Designing a nanobody against COQ7

The nanobody covered a patch of COQ7, a ubiquinone biosynthesis protein from Pseudomonadota, formed by the start of the chain, a charged stretch of helix and loop bearing a tryptophan, and a loop of small residues.

Target sequence: MVRELRSDHAGESGAVYIYKGITAVAHWRQDVELLAFARQHGDTETEHLRLIEDWLPAERRSRLLLPWRMAGWLTGALPALFGRRAVYGTIAAVETFVDVHYQQQIDHLRQHGGPAGLLPLLARCQVDEQHHRDEAAALAGHDSPWLLRWWCKVVSSGSAAAVVLARRV

Starting nanobody: QVQLQESGGGLVQPGGSLRLSCAASGSISSNNIRGWYRQAPGKQRELVAAILHRGTTNYADSVKGRFTISRDNAKNTVYLQMNSLKPEDTAVYYCTAFDFDRDRLYWGQGTQVTVSS

This is the structural model for those sequences.
């Protein structure tokens, strides 16, 4: 269970920085709508991080937090250079992966047990991520360029690899 | 090896109070989470209360305001104060400990709590 919480902490830390990256570019572009989106979602991810930090002792957290933060910042900033729809598509892809990752942990906890009270926490985090996914998907629309679809596949694959690594380090 | 020993269960009338205790024997790390689960006949085991290594508490909605979890780290003991007991609180209560340094979950044997006239 400690490995899964480490990956959750690393992921929420990275997610906070996704929205910091979006905010940096949205400020530069003077995009008020994207700034509002990034603030709302970023505040939720910050709260998730704080909640997980209550559970996961500092000495059990990832040693690669600085790289995770940098990767997150770039994951937000790069699509933001191409506009709001690129950001929304990216967020929808990330949150879809995160939803599956949380569901796997929830299923494991229901079957095998774990730290008392962790299951409700993960369920709460998952619901918020599902809402973020659905909101971003609705804002992205159904018609996306092939380059954005390719980028979202890269982001999804990178997220999966990052979770595997964060469980160990 | 860590062993958890519950005590304090029994029969009580509706509206009464009980205090459950759970002592941990053996070498449990200071990074541990303690909690109480309960299982009523024919029902799935459910969380009642948890207390984190830093002291933050968490309660099931059905017991908020009536039950209080606390811990005494010097004695390696966790307590569940149960007030305003209702017949639906009748269950076997299990204490748990999760040791973050060992990544291990430990269970007590359980103690029966019966709330009946």
């Amino acid at each position: 269970m400690v490995r899964e919480l480490r990956s959750d902490h690393a992921g929420e830390s990275g997610a906070v920085y996704i929205y910091k990256g979006i905010t940096a570019v949205a400020h530069w572009r003077q995009d008020v709508e994207l700034l509002a989106f990034a603030r709302q979602h970023g505040d939720t991810e910050t709260e998730h991080l704080r909640l997980i930090e209550d559970w996961l002792p500092a000495e059990r957290r990832s040693r690669l937090l600085l790289p995770w933060r940098m990767a997150g910042w770039l994951t937000g900033a790069l699509p933001a250079l191409f506009g709001r729809r690129a950001v929304y598509g990216t967020i929808a892809a990330v949150e879809t992966f995160v939803d599956v990752h949380y569901q796997q942990q929830i299923d494991h906890l229901r079957q095998h047990g774990g730290p008392a009270g962790l299951l409700p926490l993960l369920a709460r985090c998952q619901v918020d991520e599902q809402h973020h996914r659905d909101e971003a998907a609705a804002l992205a629309g159904h018609d996306s360029p092939w380059l954005l679809r390719w980028w979202c596949k890269v982001v999804s694959s990178g997220s999966a690899a990052a979770v595997v690594l964060a469980r160990r380090v | 090896q860590v062993q958890l020993q519950e005590s304090g269960g029994g029969l009580v009338q509706p509206g009464g109070s009980l205090r459950l205790s759970c002592a941990a024997s053996g070498s449990i790390s200071s990074n541990n989470i303690r909690g109480w689960y309960r299982q009523a006949p024919g029902k799935q085991r459910e969380l009642v209360a948890a207390i984190l290594h830093r002291g933050t508490t968490n309660y099931a909605d059905s017991v908020k305001g009536r039950f209080t979890i606390s811990r005494d780290n010097a004695k390696n003991t966790v307590y569940l104060q149960m007030n305003s007991l209702k017949p639906e609180d009748t269950a076997v209560y299990y204490c748990t400990a999760f040791d973050f340094d060992r990544d291990r979950l430990y269970w007590g044997q359980g103690t029966q709590v019966t709330v009946s006239s």

All structures and outcomes here came from computer prediction, and real binding may differ. Numbering runs sequentially along each chain, without an antibody scheme. Each round made replacements in the incumbent, the best nanobody so far. Target residues are labelled as such, and all others belong to the nanobody.

Round one made L52T and H53Y in CDR2. L52 had rested against target D54 and W55, and H53 against target W55 and P57. The pair was flagged as probably tighter than the starting design and became the incumbent. T52 kept the same partners, while Y53 lay along target D54 through P57 and hydrogen-bonded to the backbone of target E53 and L56. R54 also gained a salt bridge to target D54. Tyrosine's larger ring and hydroxyl plausibly helped, although neither replacement was tried alone.

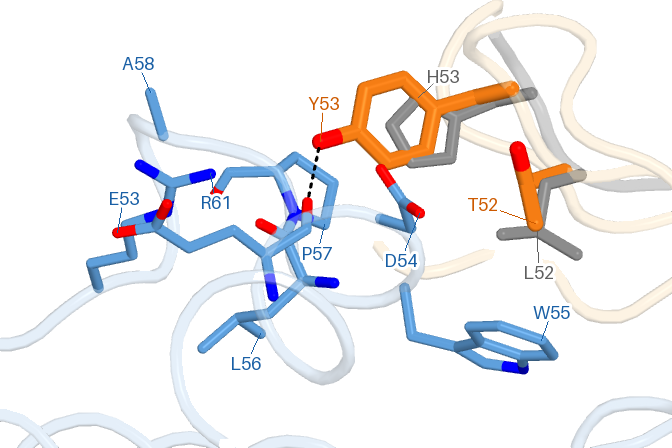
H53Y and L52T beside target E53 through A58 and R61, with old side chains gray, new ones orange and target residues blue. Here and below, any dashes link polar atoms that lie close in one sampled model; the description keeps to bonds found in a majority of the models.

Round two combined N31L in CDR1 with L105Y in CDR3. N31 had touched target P57 and hydrogen-bonded to target E59, while L105 lay against target G113 and G114. The predicted verdict was a large loss. No reliable bound arrangement emerged. Leucine cannot make that hydrogen bond, and tyrosine may have crowded the glycine loop.

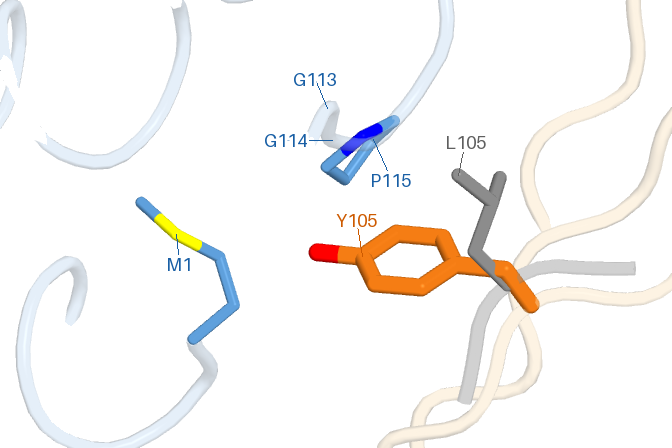
L105Y beside target M1, G113, G114 and P115.

Round three made G35F in CDR1 and T56G in CDR2, where the old residues only grazed target A116 and D54, respectively. When these were introduced, predicted binding declined sharply. The model could not place the nanobody with confidence. A ring may not have fitted where glycine had been, or the new glycine may have loosened CDR2.

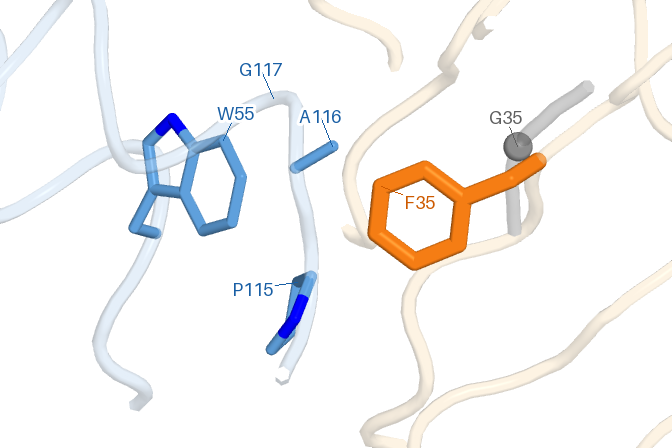
G35F beside target W55, P115, A116 and G117.

Round four made F100D and D103Y in CDR3. F100 had nestled among target V2, L5, W55, L56 and P57, while D103 hydrogen-bonded to the backbone of target M1 and V2. This variant was flagged as probably far looser than the incumbent. Its position was uncertain. Putting a charge among nonpolar groups and removing a backbone-binding carboxylate were both plausible costs.

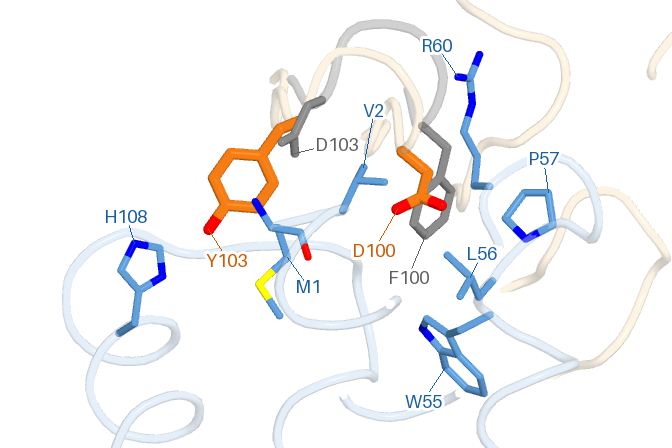
D103Y and F100D near target M1, V2, W55, L56, P57 and R60.

Round five paired G35L with T56G, again at the light contacts with target A116 and D54. The computed verdict was a heavy loss. No dependable complex was found. Since round three shared T56G, bulk at position 35 could not be singled out.

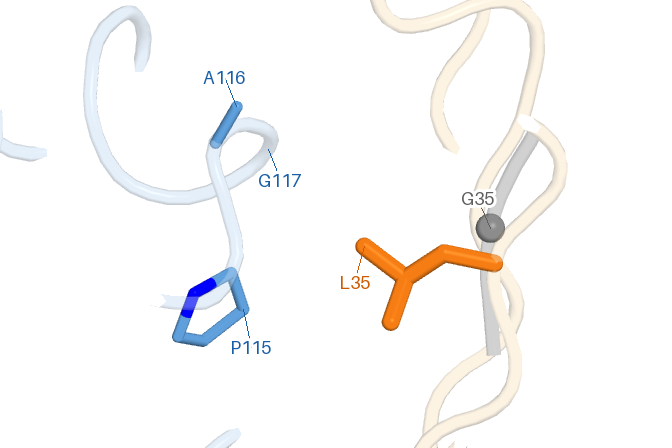
G35L beside target P115, A116 and G117.

Round six made Y53A and D101A, removing the ring that spanned target D54 through P57 and a CDR3 salt bridge to target R60. With these in place, predicted binding declined. A53 made no lasting contact, and A101 held target R60 through a backbone hydrogen bond. T52 also lost touch with target D54, and F100 with target L56. Alanine was presumably too short to do the work of one or both side chains.

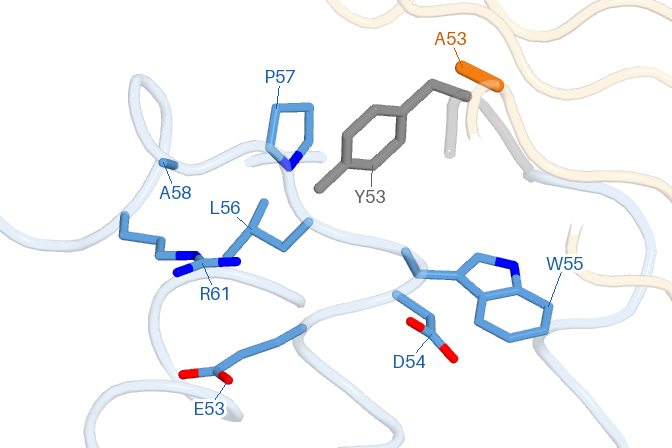
Y53A beside target E53 through A58 and R61.

Round seven made R54Q and T56I. R54 had paired with target D54 while sitting near the like charge of target R61, and T56 had brushed target D54. The result was flagged as probably indistinguishable from the incumbent, which stayed. Q54 scarcely reached the target and Y53 lost some contacts, but I56 settled against target D54. That packing, or relief from repulsion, may have offset the lost salt bridge.

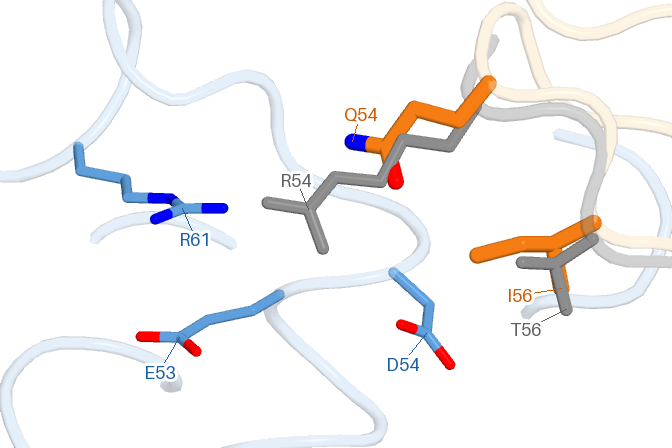
R54Q and T56I beside target E53, D54 and R61.

Round eight made I33Y and D101W. I33, in CDR1, had touched both target W55 and P115, and D101 had paired with target R60. The predicted verdict was a large loss. The nanobody had no convincing placement. Either new ring could have been too bulky, and tryptophan could not supply the negative charge.

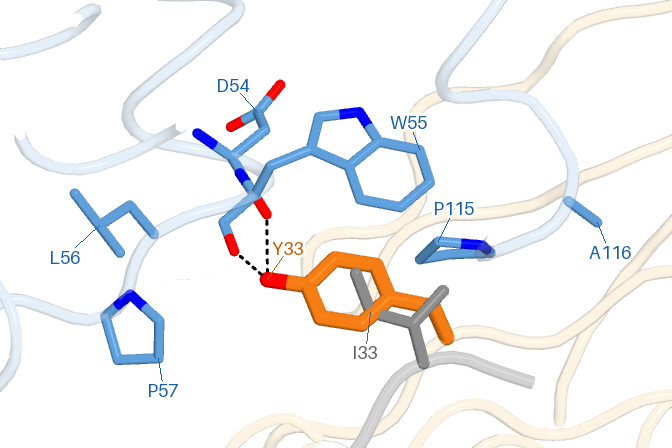
I33Y beside target D54 through P57, P115 and A116.

Round nine made T56N and L105V. T56 had skimmed target D54, and L105 had covered target G113 and G114. Once these were introduced, modelled binding declined. N56 hydrogen-bonded to target D54, but V105 reached only target G114, and F100 lost target L56. The new hydrogen bond apparently did not repay the lost packing.

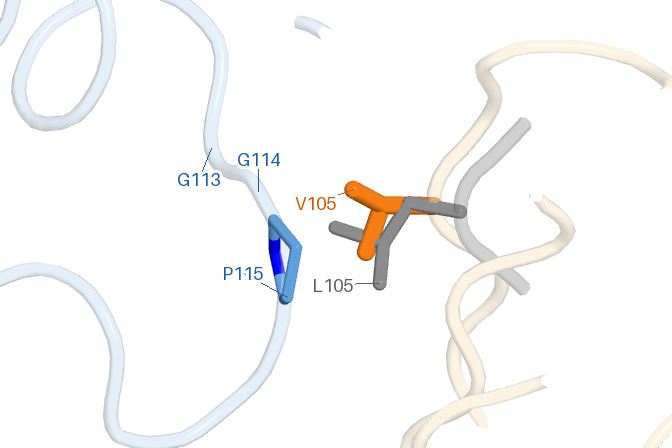
L105V beside target G113, G114 and P115.

Round ten made G35I, at the faint contact with target A116, and T52R, where threonine lay against target D54 and W55. The pair was flagged as probably much looser. No trustworthy structure resulted. Arginine might seem suited to a nearby aspartate, but both replacements added bulk where space may have been short.

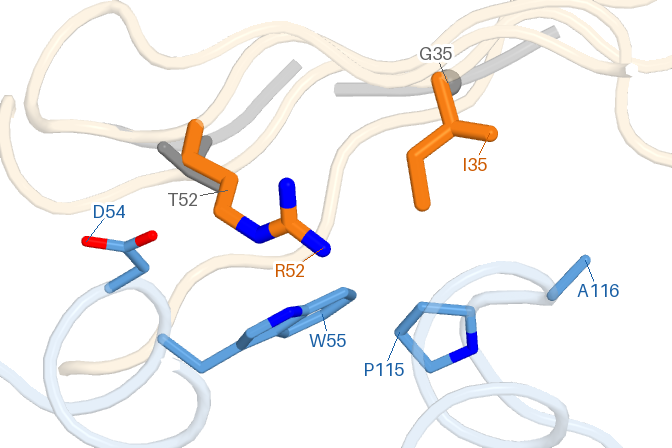
T52R and G35I beside target D54, W55, P115 and A116.

Round eleven made I33L and L105P. I33 had bridged target W55 and P115, and L105 had rested on target G113 and G114. The computed verdict was a severe loss. The bound arrangement was unresolved. Proline may have distorted CDR3, though leucine's different branching could also have mattered.

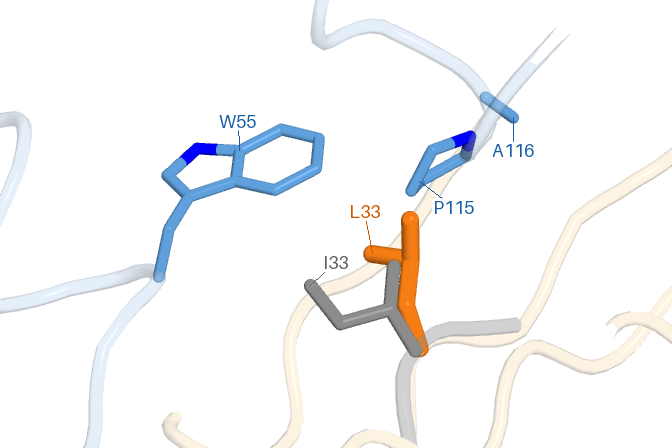
I33L beside target W55, P115 and A116.

Round twelve made R54E and F98L. R54 had formed the salt bridge to target D54, and F98, in CDR3, had contacted target M1, V2 and P115. When both were introduced, predicted binding fell steeply. No clear docking position remained. Glutamate could have repelled target D54, while leucine offered less surface than the ring.

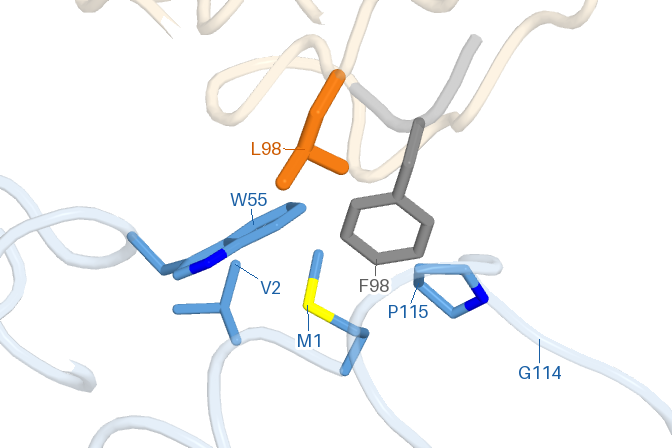
F98L beside target M1, V2, W55, G114 and P115.

Round thirteen made A50P and N58E in CDR2. A50 had touched target A116, and N58 had just reached target G117. This pair was flagged as probably tighter and became the incumbent. P50 contacted target W55, A116 and G117, whereas E58 had no consistent partner and F100 lost some packing. Proline may have filled the gap between the tryptophan and the loop, but its share was not isolated.

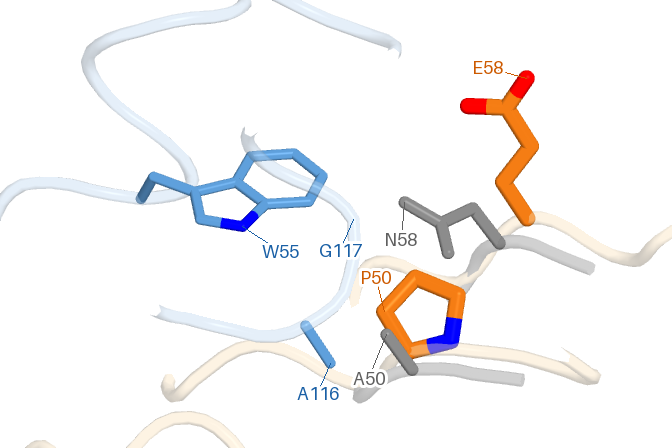
A50P and N58E near target W55, A116 and G117.

Round fourteen made F98M and D103M. F98 had lain against target M1, V2, G114 and P115, and D103 had held the backbone of target M1 and V2. The predicted verdict was a large loss. The model found no secure placement. Flexible methionine probably substituted poorly for the flat ring, the carboxylate or both.

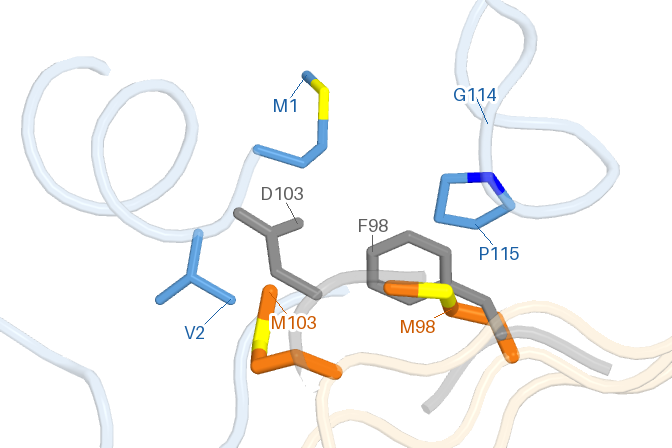
F98M and D103M beside target M1, V2, G114 and P115.

Round fifteen made N31E and T56V. N31 had touched target P57 and hydrogen-bonded to target E59, and in this incumbent T56 hydrogen-bonded to target D54. When these were introduced, predicted binding improved, and both were kept. E31 still touched target P57, V56 rested on target D54, and F100 gained contact with target R60. With hydrogen bonds gone and E31 near the like charge of target E59, the contacts did not readily explain the gain.

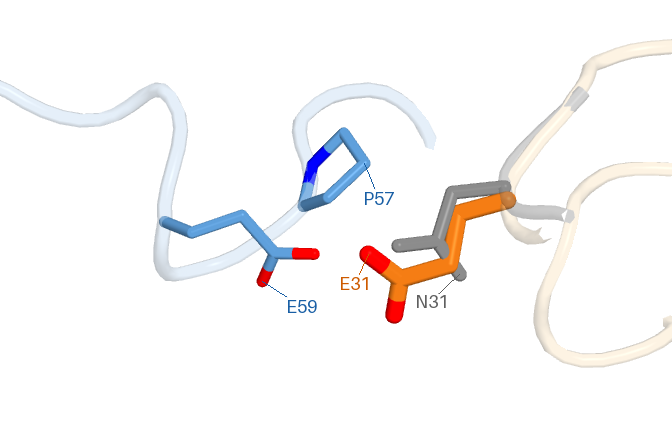
N31E beside target P57 and E59.

Round sixteen made E58D and F100V. By then E58 formed a salt bridge with target R124, and F100 touched target V2, P57 and R60. The variant was flagged as probably indistinguishable from the incumbent, which was retained. D58 had no stable contact, V100 kept only target P57, and P50 lost target W55. The lost contacts may have contributed little.

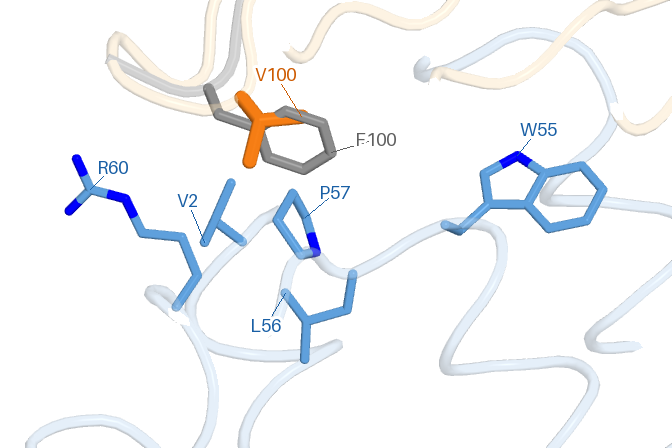
F100V beside target V2, W55, L56, P57 and R60.

The best design overall came from round fifteen and carried N31E, A50P, L52T, H53Y, T56V and N58E. It was predicted to bind far better than the start, with moderate confidence in the interface.

Final nanobody: QVQLQESGGGLVQPGGSLRLSCAASGSISSENIRGWYRQAPGKQRELVAPITYRGVTEYADSVKGRFTISRDNAKNTVYLQMNSLKPEDTAVYYCTAFDFDRDRLYWGQGTQVTVSS

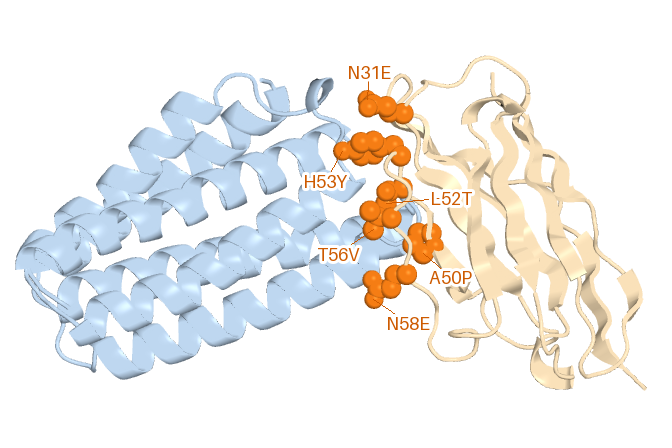
The final complex, with the target pale blue, the nanobody pale orange and side chains that differ from the start as orange spheres.

The predictions favored surrounding target W55 with I33, P50, a compact T52 and Y53, whose tyrosine also bonded to the target backbone. They favored keeping the F98 ring and D103 carboxylate at target M1 and V2, D101 opposite target R60, and leucine at 105 against target G114. Position 100 accepted either of two nonpolar residues, and the salt bridges from R54 and E58 appeared dispensable. Glutamate at 31 with valine at 56 was favored, for unclear reasons. Designs with bulk at 35, glycine at 56, an aromatic at 33, arginine at 52, an acid at 54 or 100, or proline or tyrosine at 105 fared badly. Because every replacement came with a partner, these were warnings about pairs, and no single residue was shown to be responsible.